The starting design was a helical minibinder of 74 residues, set against an acidic surface of an antitoxin SocA-like Panacea domain-containing protein from Corynebacterium.

Target sequence: MKTFTAREIAEWFVSWAEEMEDADLTPLKLQKLLYYAKGAFLRASGGVPLFSDRMEAWAHGPVVVELYHQLKGCGRNAIDPDTFVSDEFCWDDFRDVEEVLIETWQKYGPYSAWALRNKTHTESPWLKNFNADERAIEISDADLKEYFC

Starting binder sequence: MEIPEWMKEFLENFEKKHGKFSSLSEFIKEFYSNGNFRDFLRIAVKHGYKDRKSIREALKEFREAMKKRFEEER

Computed backbone of the complex, before any changes:
Amino acid sequence: MKTFTAREIAEWFVSWAEEMEDADLTPLKLQKLLYYAKGAFLRASGGVPLFSDRMEAWAHGPVVVELYHQLKGCGRNAIDPDTFVSDEFCWDDFRDVEEVLIETWQKYGPYSAWALRNKTHTESPWLKNFNADERAIEISDADLKEYFC
Amino acid sequence: MEIPEWMKEFLENFEKKHGKFSSLSEFIKEFYSNGNFRDFLRIAVKHGYKDRKSIREALKEFREAMKKRFEEER
């Protein structure tokens, strides 16, 4: 089974949004979809993480740190698939996780980025780890399992 | 109708498996669920649609043909 980076899963979501003709996939929304996808896959797989990239509790919800740095150029705009998705992107690489990713999109894709951000503020992975006065705290796989499983 | 024969065959098999759809939106919902999308992509690759851009064009062509089909059946 292929091991994924958070970037690879993000490329799937950006490609999927393009296919769904959804012009509103911003960095904020993408980050929330990755959080929910990781939680959903932990549940579906019995504990196998979708990706191992570090996730932290930030003011606007869970954030994959490395992806945040990669997306700074977008600002608050919808992510451009032609600049973000690599030429090597291949749908078939995701065959073992596709069902979870599509289900995540179906469940959470209808929400705005801000609605998803607010939803995460009521969930223990973020609540347990957010501290406005301190360095951002990691949201662990155990924190995600406790809430999503 | 300008779609390739393999797309026609895919549609025929899809309708055989899932029954006829009463609307385009019901068709689209089913196409993008239950592994149908992945099956379409796998077949497209066999017919030469191997990079991201060409697969995007195949999907666009298929969706446009389906929209036209439902418009003609109204």

All structures and outcomes here came from computation, and no affinity was measured.

From binder helix 2, Tyr32 lay against target Trp16, Glu19 and Met20. Phe37 and Leu41 in helix 3 and Ile55 in helix 4 gathered around target Trp91. Binder arginines supplied salt bridges to the target: Arg38 to Glu98, Arg52 and Arg56 to Glu18 and Asp82, and Arg63 to Glu19. Each step made substitutions in the best binder so far, the incumbent, and was judged against it.

Step 1 was p.Phe37Val/p.Arg38Asn. Phe37 had touched target Trp16, Glu19 and Trp91, and Arg38 target Arg95 and Glu98. Predicted binding was weaker. No reliable pose emerged, although both shorter side chains may have struggled to reach the target.

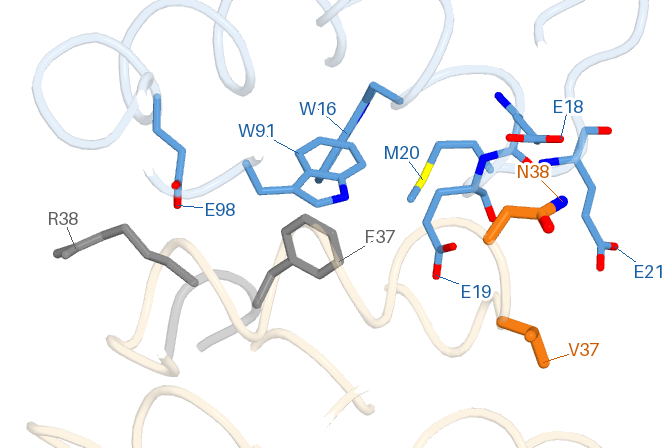
p.Phe37Val/p.Arg38Asn overlaid on the earlier pose near target Trp16, Trp91 and Glu98, with old side chains gray, new ones orange and target residues blue. Throughout, dashed lines are the polar contacts of just the one model drawn; the text counts only contacts that most of the models share.

Step 2, p.Arg38Ile/p.Arg52Glu, replaced the arginines paired with target Glu98 and with Glu18 and Asp82, respectively. Predicted affinity fell sharply. The binder could not be placed with confidence, plausibly because its Glu52 brought negative charge to an acidic patch.

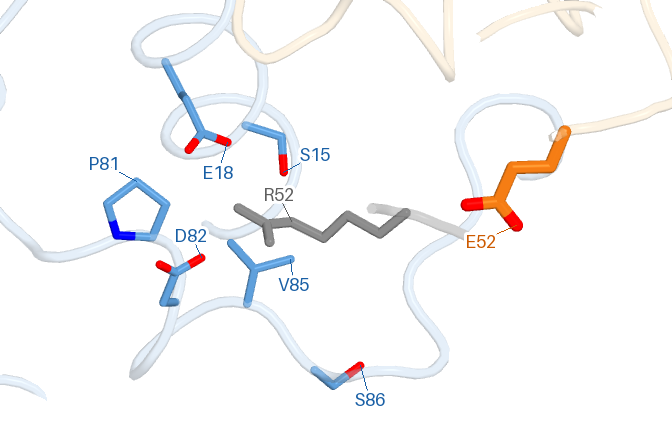
p.Arg52Glu overlaid on the earlier pose, beside target Glu18 and Asp82.

In step 3, p.Arg38Pro/p.Ile55Lys changed the partners of target Glu98 and Trp91. The pair was computed to be unfavorable, and its pose was uncertain. Proline could have disturbed helix 3, while lysine put a charge at a hydrophobic contact.

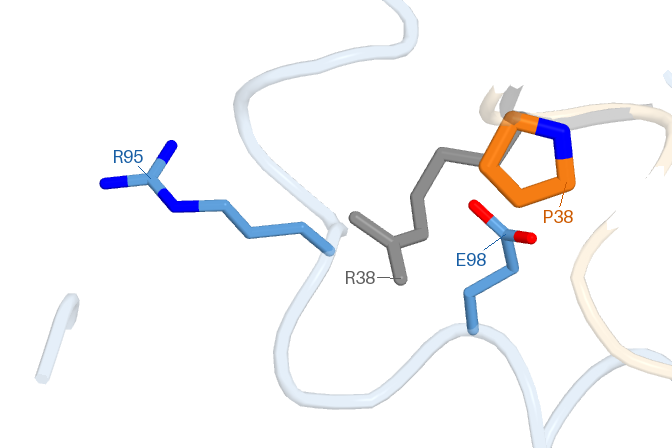
p.Arg38Pro overlaid on the earlier pose, with target Arg95 and Glu98.

Step 4 introduced p.Phe37Tyr/p.Arg38Gln, altering the ring against target Trp16 and Trp91 and the charge beside target Glu98. This variant was expected to be a weaker binder. Without a dependable pose, the cause remained unclear.

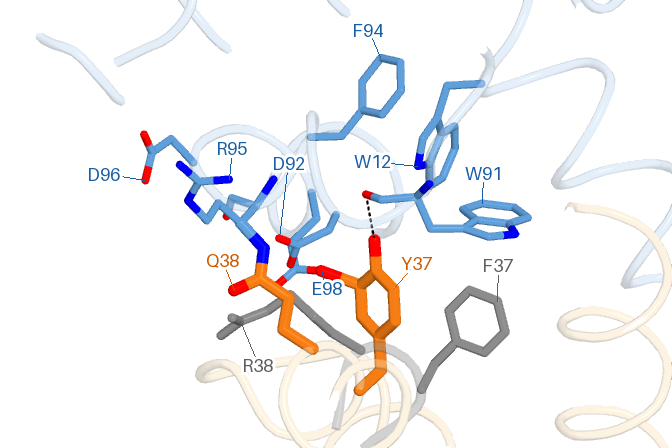
p.Phe37Tyr/p.Arg38Gln, with target Trp91, Arg95 and Glu98.

Step 5, p.Leu41Ile/p.Ile55Val, reshaped two side chains resting on target Trp91. Predicted affinity rose, and the variant became the incumbent. Ile41 retained that contact, while Val55 only grazed the tryptophan. Binder Arg63 gained a hydrogen bond to the backbone of target Glu19, and Arg38 lost its salt bridge to target Glu98. The altered packing may have let the helices settle better.

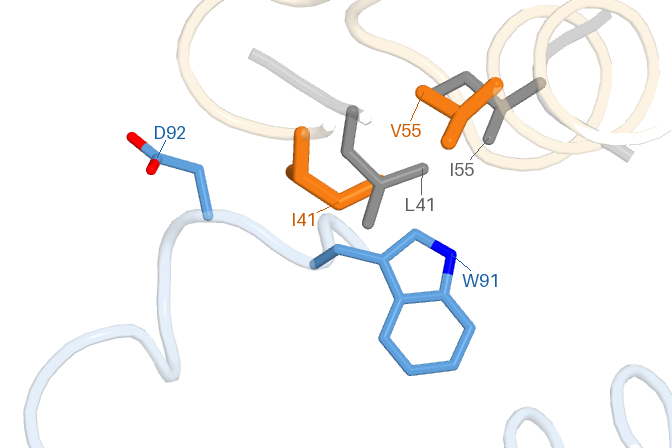
p.Leu41Ile/p.Ile55Val beside target Trp91 and Asp92.

Step 6 was p.Phe37Leu/p.Lys50Ser. In the incumbent, Phe37 touched target Trp16 and Trp91, while Lys50, in a loop, had no steady partner. Predicted binding was stronger, and both substitutions were kept. In a shifted pose, Leu37 met target Trp16 and Met20, and Ser50 formed a backbone-to-backbone hydrogen bond with target Trp91. Binder Arg38, Ile41 and Arg42 reached target Ile102, Trp16 and Glu98, respectively, although Tyr32 lost its packing against target Trp16 and its hydrogen bond to Glu19. The benefit probably came from this broader reseating.

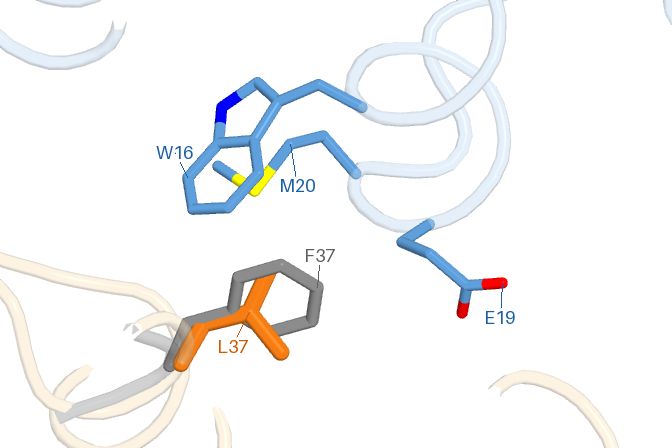
p.Phe37Leu near target Trp16, Glu19 and Met20, with the old binder overlaid on the new pose.

In step 7, p.Arg42Leu/p.Ser50Asp replaced the arginine bridging to target Glu98 and the serine bonded to target Trp91. The result was computed to be strongly unfavorable. Leu42 scarcely reached the glutamate, whereas Asp50 preserved the backbone bond. Losing a salt bridge and adding negative charge near an acidic surface could both have contributed.

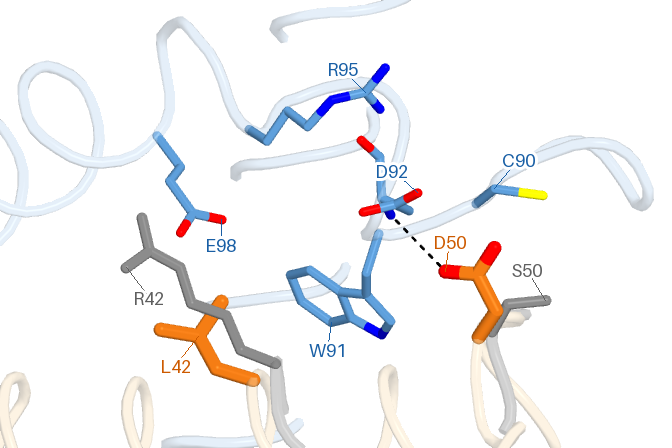
p.Arg42Leu/p.Ser50Asp, with target Trp91, Asp92 and Glu98.

Step 8 made p.Ile28Arg/p.Arg56Lys. Ile28 in helix 2 had no regular target contact, while Arg56 by then paired with target Glu18 and Glu19. The variant was expected to be a stronger binder and took over as incumbent. Arg28 formed a salt bridge to target Glu21, and Lys56 kept the one to Glu18. Binder Tyr32 also hydrogen-bonded to target Glu21, while Leu37 and Arg63 gained contacts with target Glu19. Engaging another carboxylate was a likely benefit, though neither substitution was tested alone.

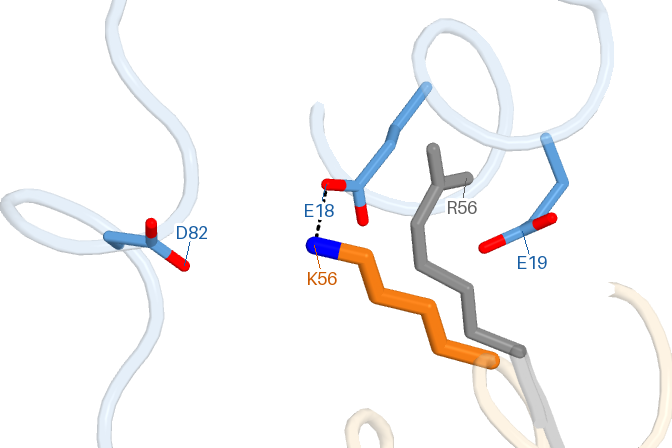
p.Arg56Lys beside target Glu18, Glu19 and Asp82.

Step 9, p.Leu11Ile/p.Val45Ile, changed a helix 1 residue with no lasting target contact and a helix 3 residue touching target Asp92. Predicted affinity was essentially unchanged, so the incumbent stayed. Ile11 remained unengaged, and Ile45 additionally reached target Trp91, apparently to little effect.

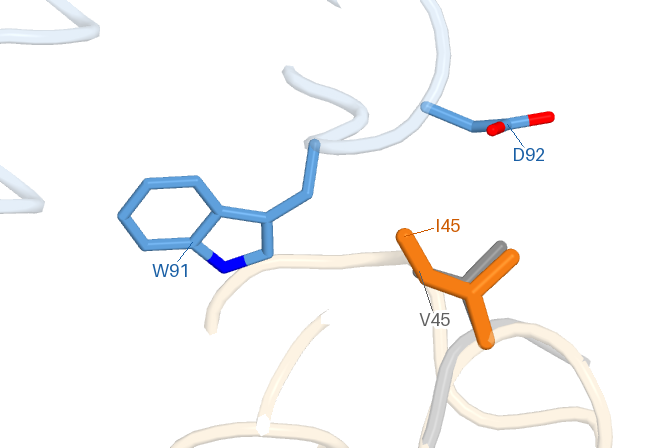
p.Val45Ile beside target Trp91 and Asp92.

Step 10 applied p.Lys16Arg/p.Phe31Leu to binder residues in helices 1 and 2, neither in steady contact with the target. Predicted binding weakened. The replacements found no partners either, but binder Arg63 lost its salt bridge and hydrogen bond to target Glu19, even as Tyr32 and Asn34 gained packing. This suggested an indirect effect through the binder's own structure.

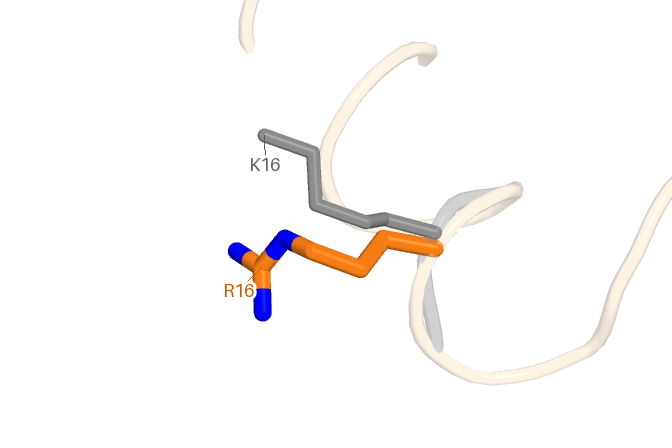
p.Lys16Arg, with no target residue near enough to be drawn.

In step 11, p.Leu37Met/p.Ile41Phe altered the hydrophobic center, where Leu37 touched target Trp16, Glu19 and Met20, and Ile41 target Trp16 and Trp91. Predicted affinity fell steeply. All those contacts persisted, and Phe41 added target Glu19, so the contacts did not explain the loss. Crowding was one possibility.

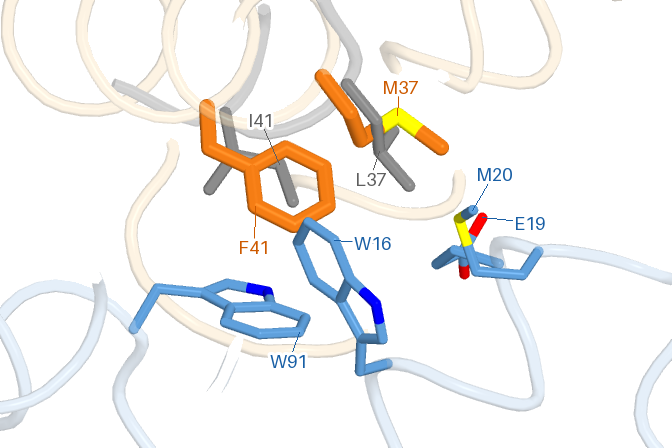
p.Leu37Met/p.Ile41Phe among target Trp16, Glu19, Met20 and Trp91.

Step 12 was p.Arg52Ile/p.Leu59Arg. Besides bridging to target Glu18 and Asp82, Arg52 lay along target Pro81, Val85 and Phe89, while Leu59 rested on target Glu19. Predicted binding was much weaker, with no trustworthy pose. Isoleucine lacks arginine's reach and charge, which probably mattered, though Arg59 may also have fitted poorly.

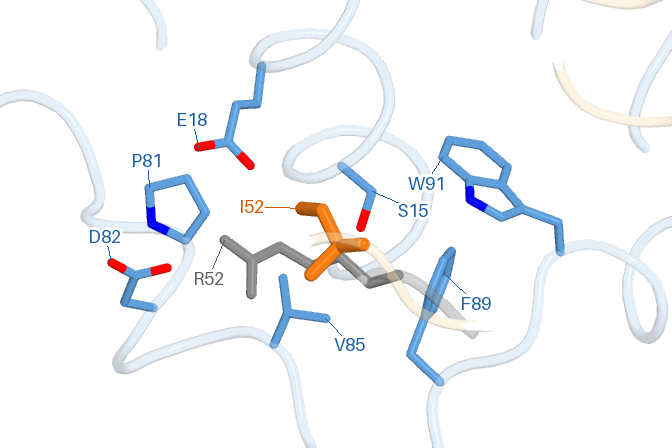
p.Arg52Ile, with target Glu18, Asp82, Val85 and Phe89.

Step 13, p.Ile41Trp/p.Arg52Asn, enlarged the side chain against target Trp16 and Trp91 and shortened the one reaching target Glu18 and Asp82. This was computed to be highly unfavorable. The pose moved, placing Trp41 against target Cys90, Trp91 and Asp92, and Asn52 against target Asp87 and Phe89. Binder Arg28 and Tyr32 both let go of target Glu21. Added bulk and lost salt bridges may together have displaced the binder.

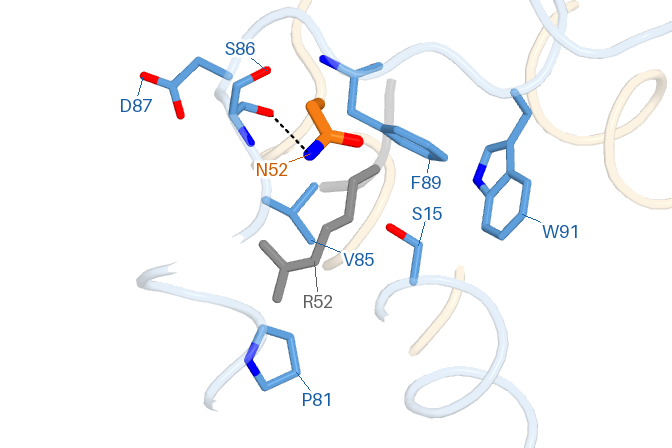
p.Arg52Asn near target Val85, Asp87 and Phe89.

In step 14, p.Arg28Asn/p.Arg52Gln put neutral amides in place of the arginines paired with target Glu21, Glu18 and Asp82. The variant was expected to be a far weaker binder. Asn28 had no stable contact, while Gln52 hydrogen-bonded to target Glu18 and touched Val85 and Phe89. Binder Lys56 picked up target Asp82, but this apparently could not offset the missing positive charges.

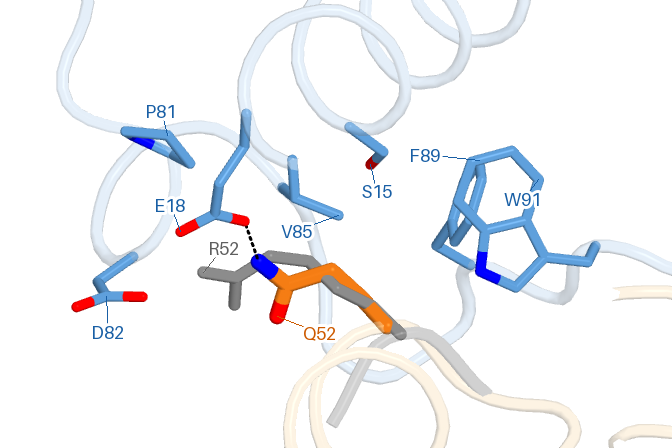
p.Arg52Gln among target Glu18, Asp82, Val85 and Phe89.

Step 15 introduced p.Tyr32Phe/p.Arg52Val. Tyr32 had touched target Met20 and hydrogen-bonded to Glu21, and Arg52 had linked target Glu18 and Asp82. Predicted affinity fell a long way, and no convincing pose was found. The likely difficulty was that neither new side chain could bond to a carboxylate.

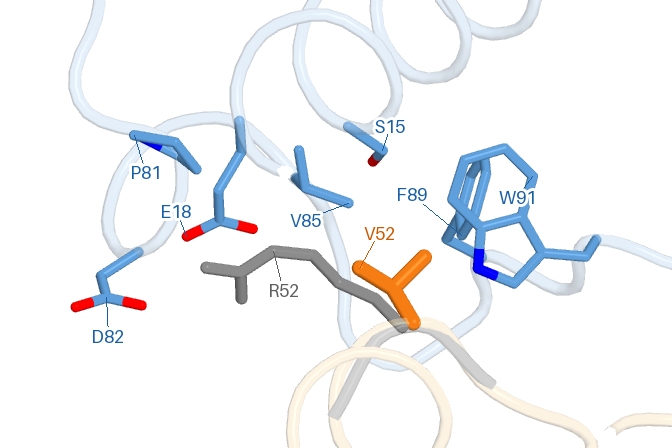
p.Arg52Val overlaid on the earlier pose, near target Glu18, Asp82 and Phe89.

Step 16, p.Ile41Ala/p.Arg52Glu, trimmed the residue against target Trp16 and Trp91 and reversed the charge facing target Glu18 and Asp82. Predicted binding was far weaker. The pose was unresolved, but reduced packing and charge repulsion were both plausible causes.

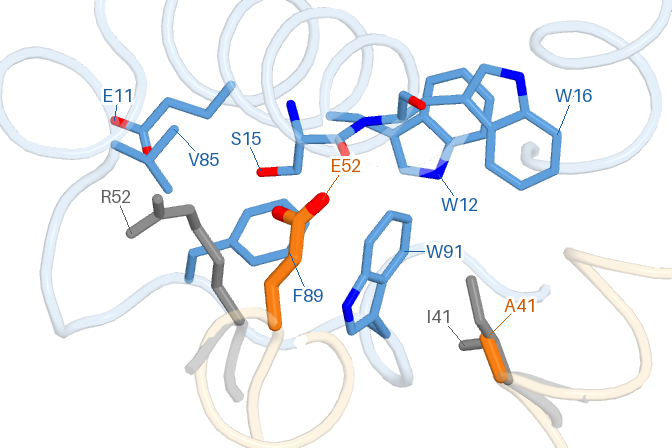
p.Ile41Ala/p.Arg52Glu overlaid on the earlier pose, with target Trp16, Val85, Phe89 and Trp91.

Step 17 made p.Tyr32Phe/p.Arg63Leu. Tyr32 had hydrogen-bonded to target Glu21, while Arg63 bridged to target Glu19 and Glu21 and bonded to the former's backbone. The pair was computed to be unfavorable. Phe32 stayed against target Met20, and Leu63 only brushed Glu21, suggesting that the lost polar network had been useful.

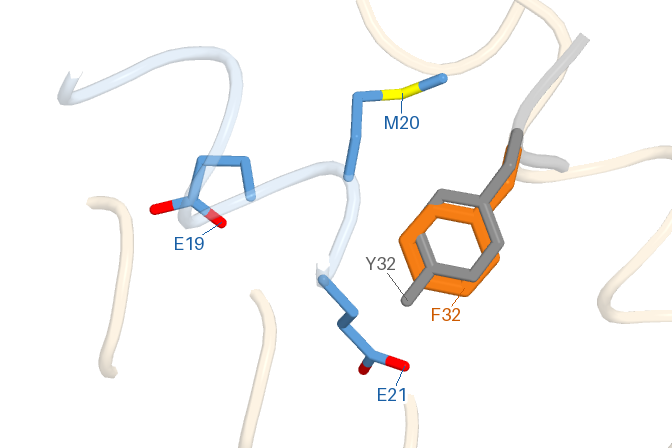
p.Tyr32Phe beside target Glu19, Met20 and Glu21.

In step 18, p.Arg52Ile/p.Lys56His replaced the helix 4 residues that formed salt bridges with target Glu18. A large fall in predicted affinity followed. The binder had no well-defined placement, perhaps because isoleucine and a mostly neutral histidine offered the acidic patch little attraction.

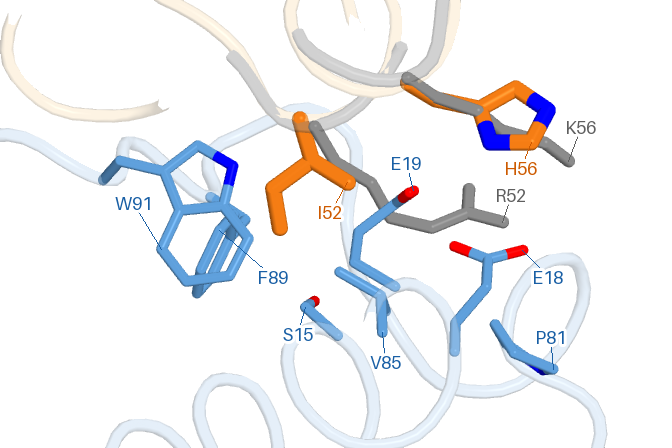
p.Arg52Ile/p.Lys56His overlaid on the earlier pose, near target Glu18, Glu19 and Val85.

Step 19 was p.Ile41Val/p.Ser50Lys. Ile41 had touched target Trp16 and Trp91, and Ser50 had bonded to the latter's backbone. This variant was expected to be a weaker binder. Lys50 preserved the backbone bond, but Val41 no longer reached target Trp16. Thinner packing was a reasonable explanation, although lysine may have contributed.

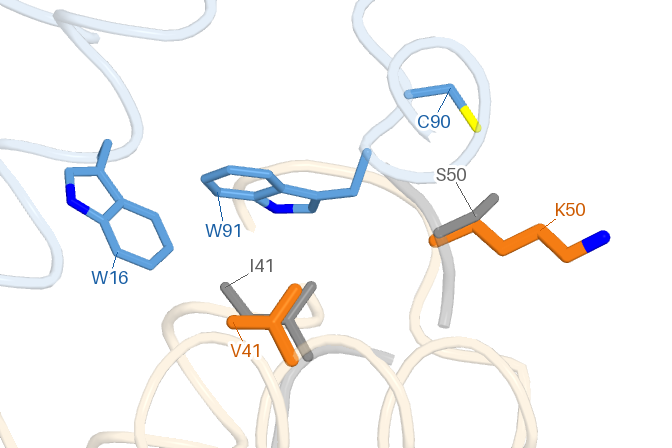
p.Ile41Val/p.Ser50Lys, with target Trp16, Cys90 and Trp91.

The best design overall was the incumbent from step 8, carrying p.Ile28Arg/p.Phe37Leu/p.Leu41Ile/p.Lys50Ser/p.Ile55Val/p.Arg56Lys. Its interface was modelled with confidence, and its predicted binding was much stronger than that of the starting design.

Final binder sequence: MEIPEWMKEFLENFEKKHGKFSSLSEFRKEFYSNGNLRDFIRIAVKHGYSDRKSVKEALKEFREAMKKRFEEER

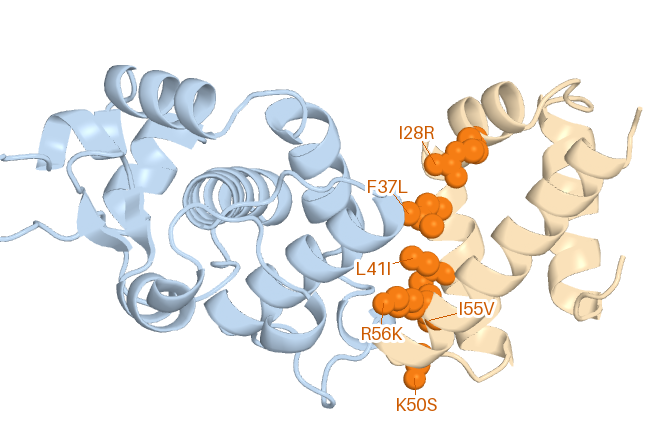
The whole final complex, with the target pale blue, the binder pale orange and side chains that differ from the start as orange spheres.

The predictions favored a binder with moderately sized aliphatic side chains over target Trp16, Met20 and Trp91, namely leucine at binder position 37, isoleucine at 41 and valine at 55. Serine was the preferred loop residue at 50, although aspartate and lysine made the same backbone bond. Because substitutions came in pairs, each individual preference remained an inference.

Around that center, the predictions favored long, positively charged side chains. Binder Arg52 was the clearest case, combining salt bridges to target Glu18 and Asp82 with packing along Pro81, Val85 and Phe89, and every variant lacking it had far weaker predicted binding. Binder Lys56 also engaged target Glu18, while Arg28, Arg63 and the hydroxyl of Tyr32 served the patch formed by target Glu19 and Glu21. Binder Arg38 and Arg42 faced target Glu98. The changes to avoid, by these predictions, were removing those positive charges, introducing carboxylates near the acidic surface, placing proline in helix 3, and giving position 41 either an aromatic ring or a side chain smaller than isoleucine.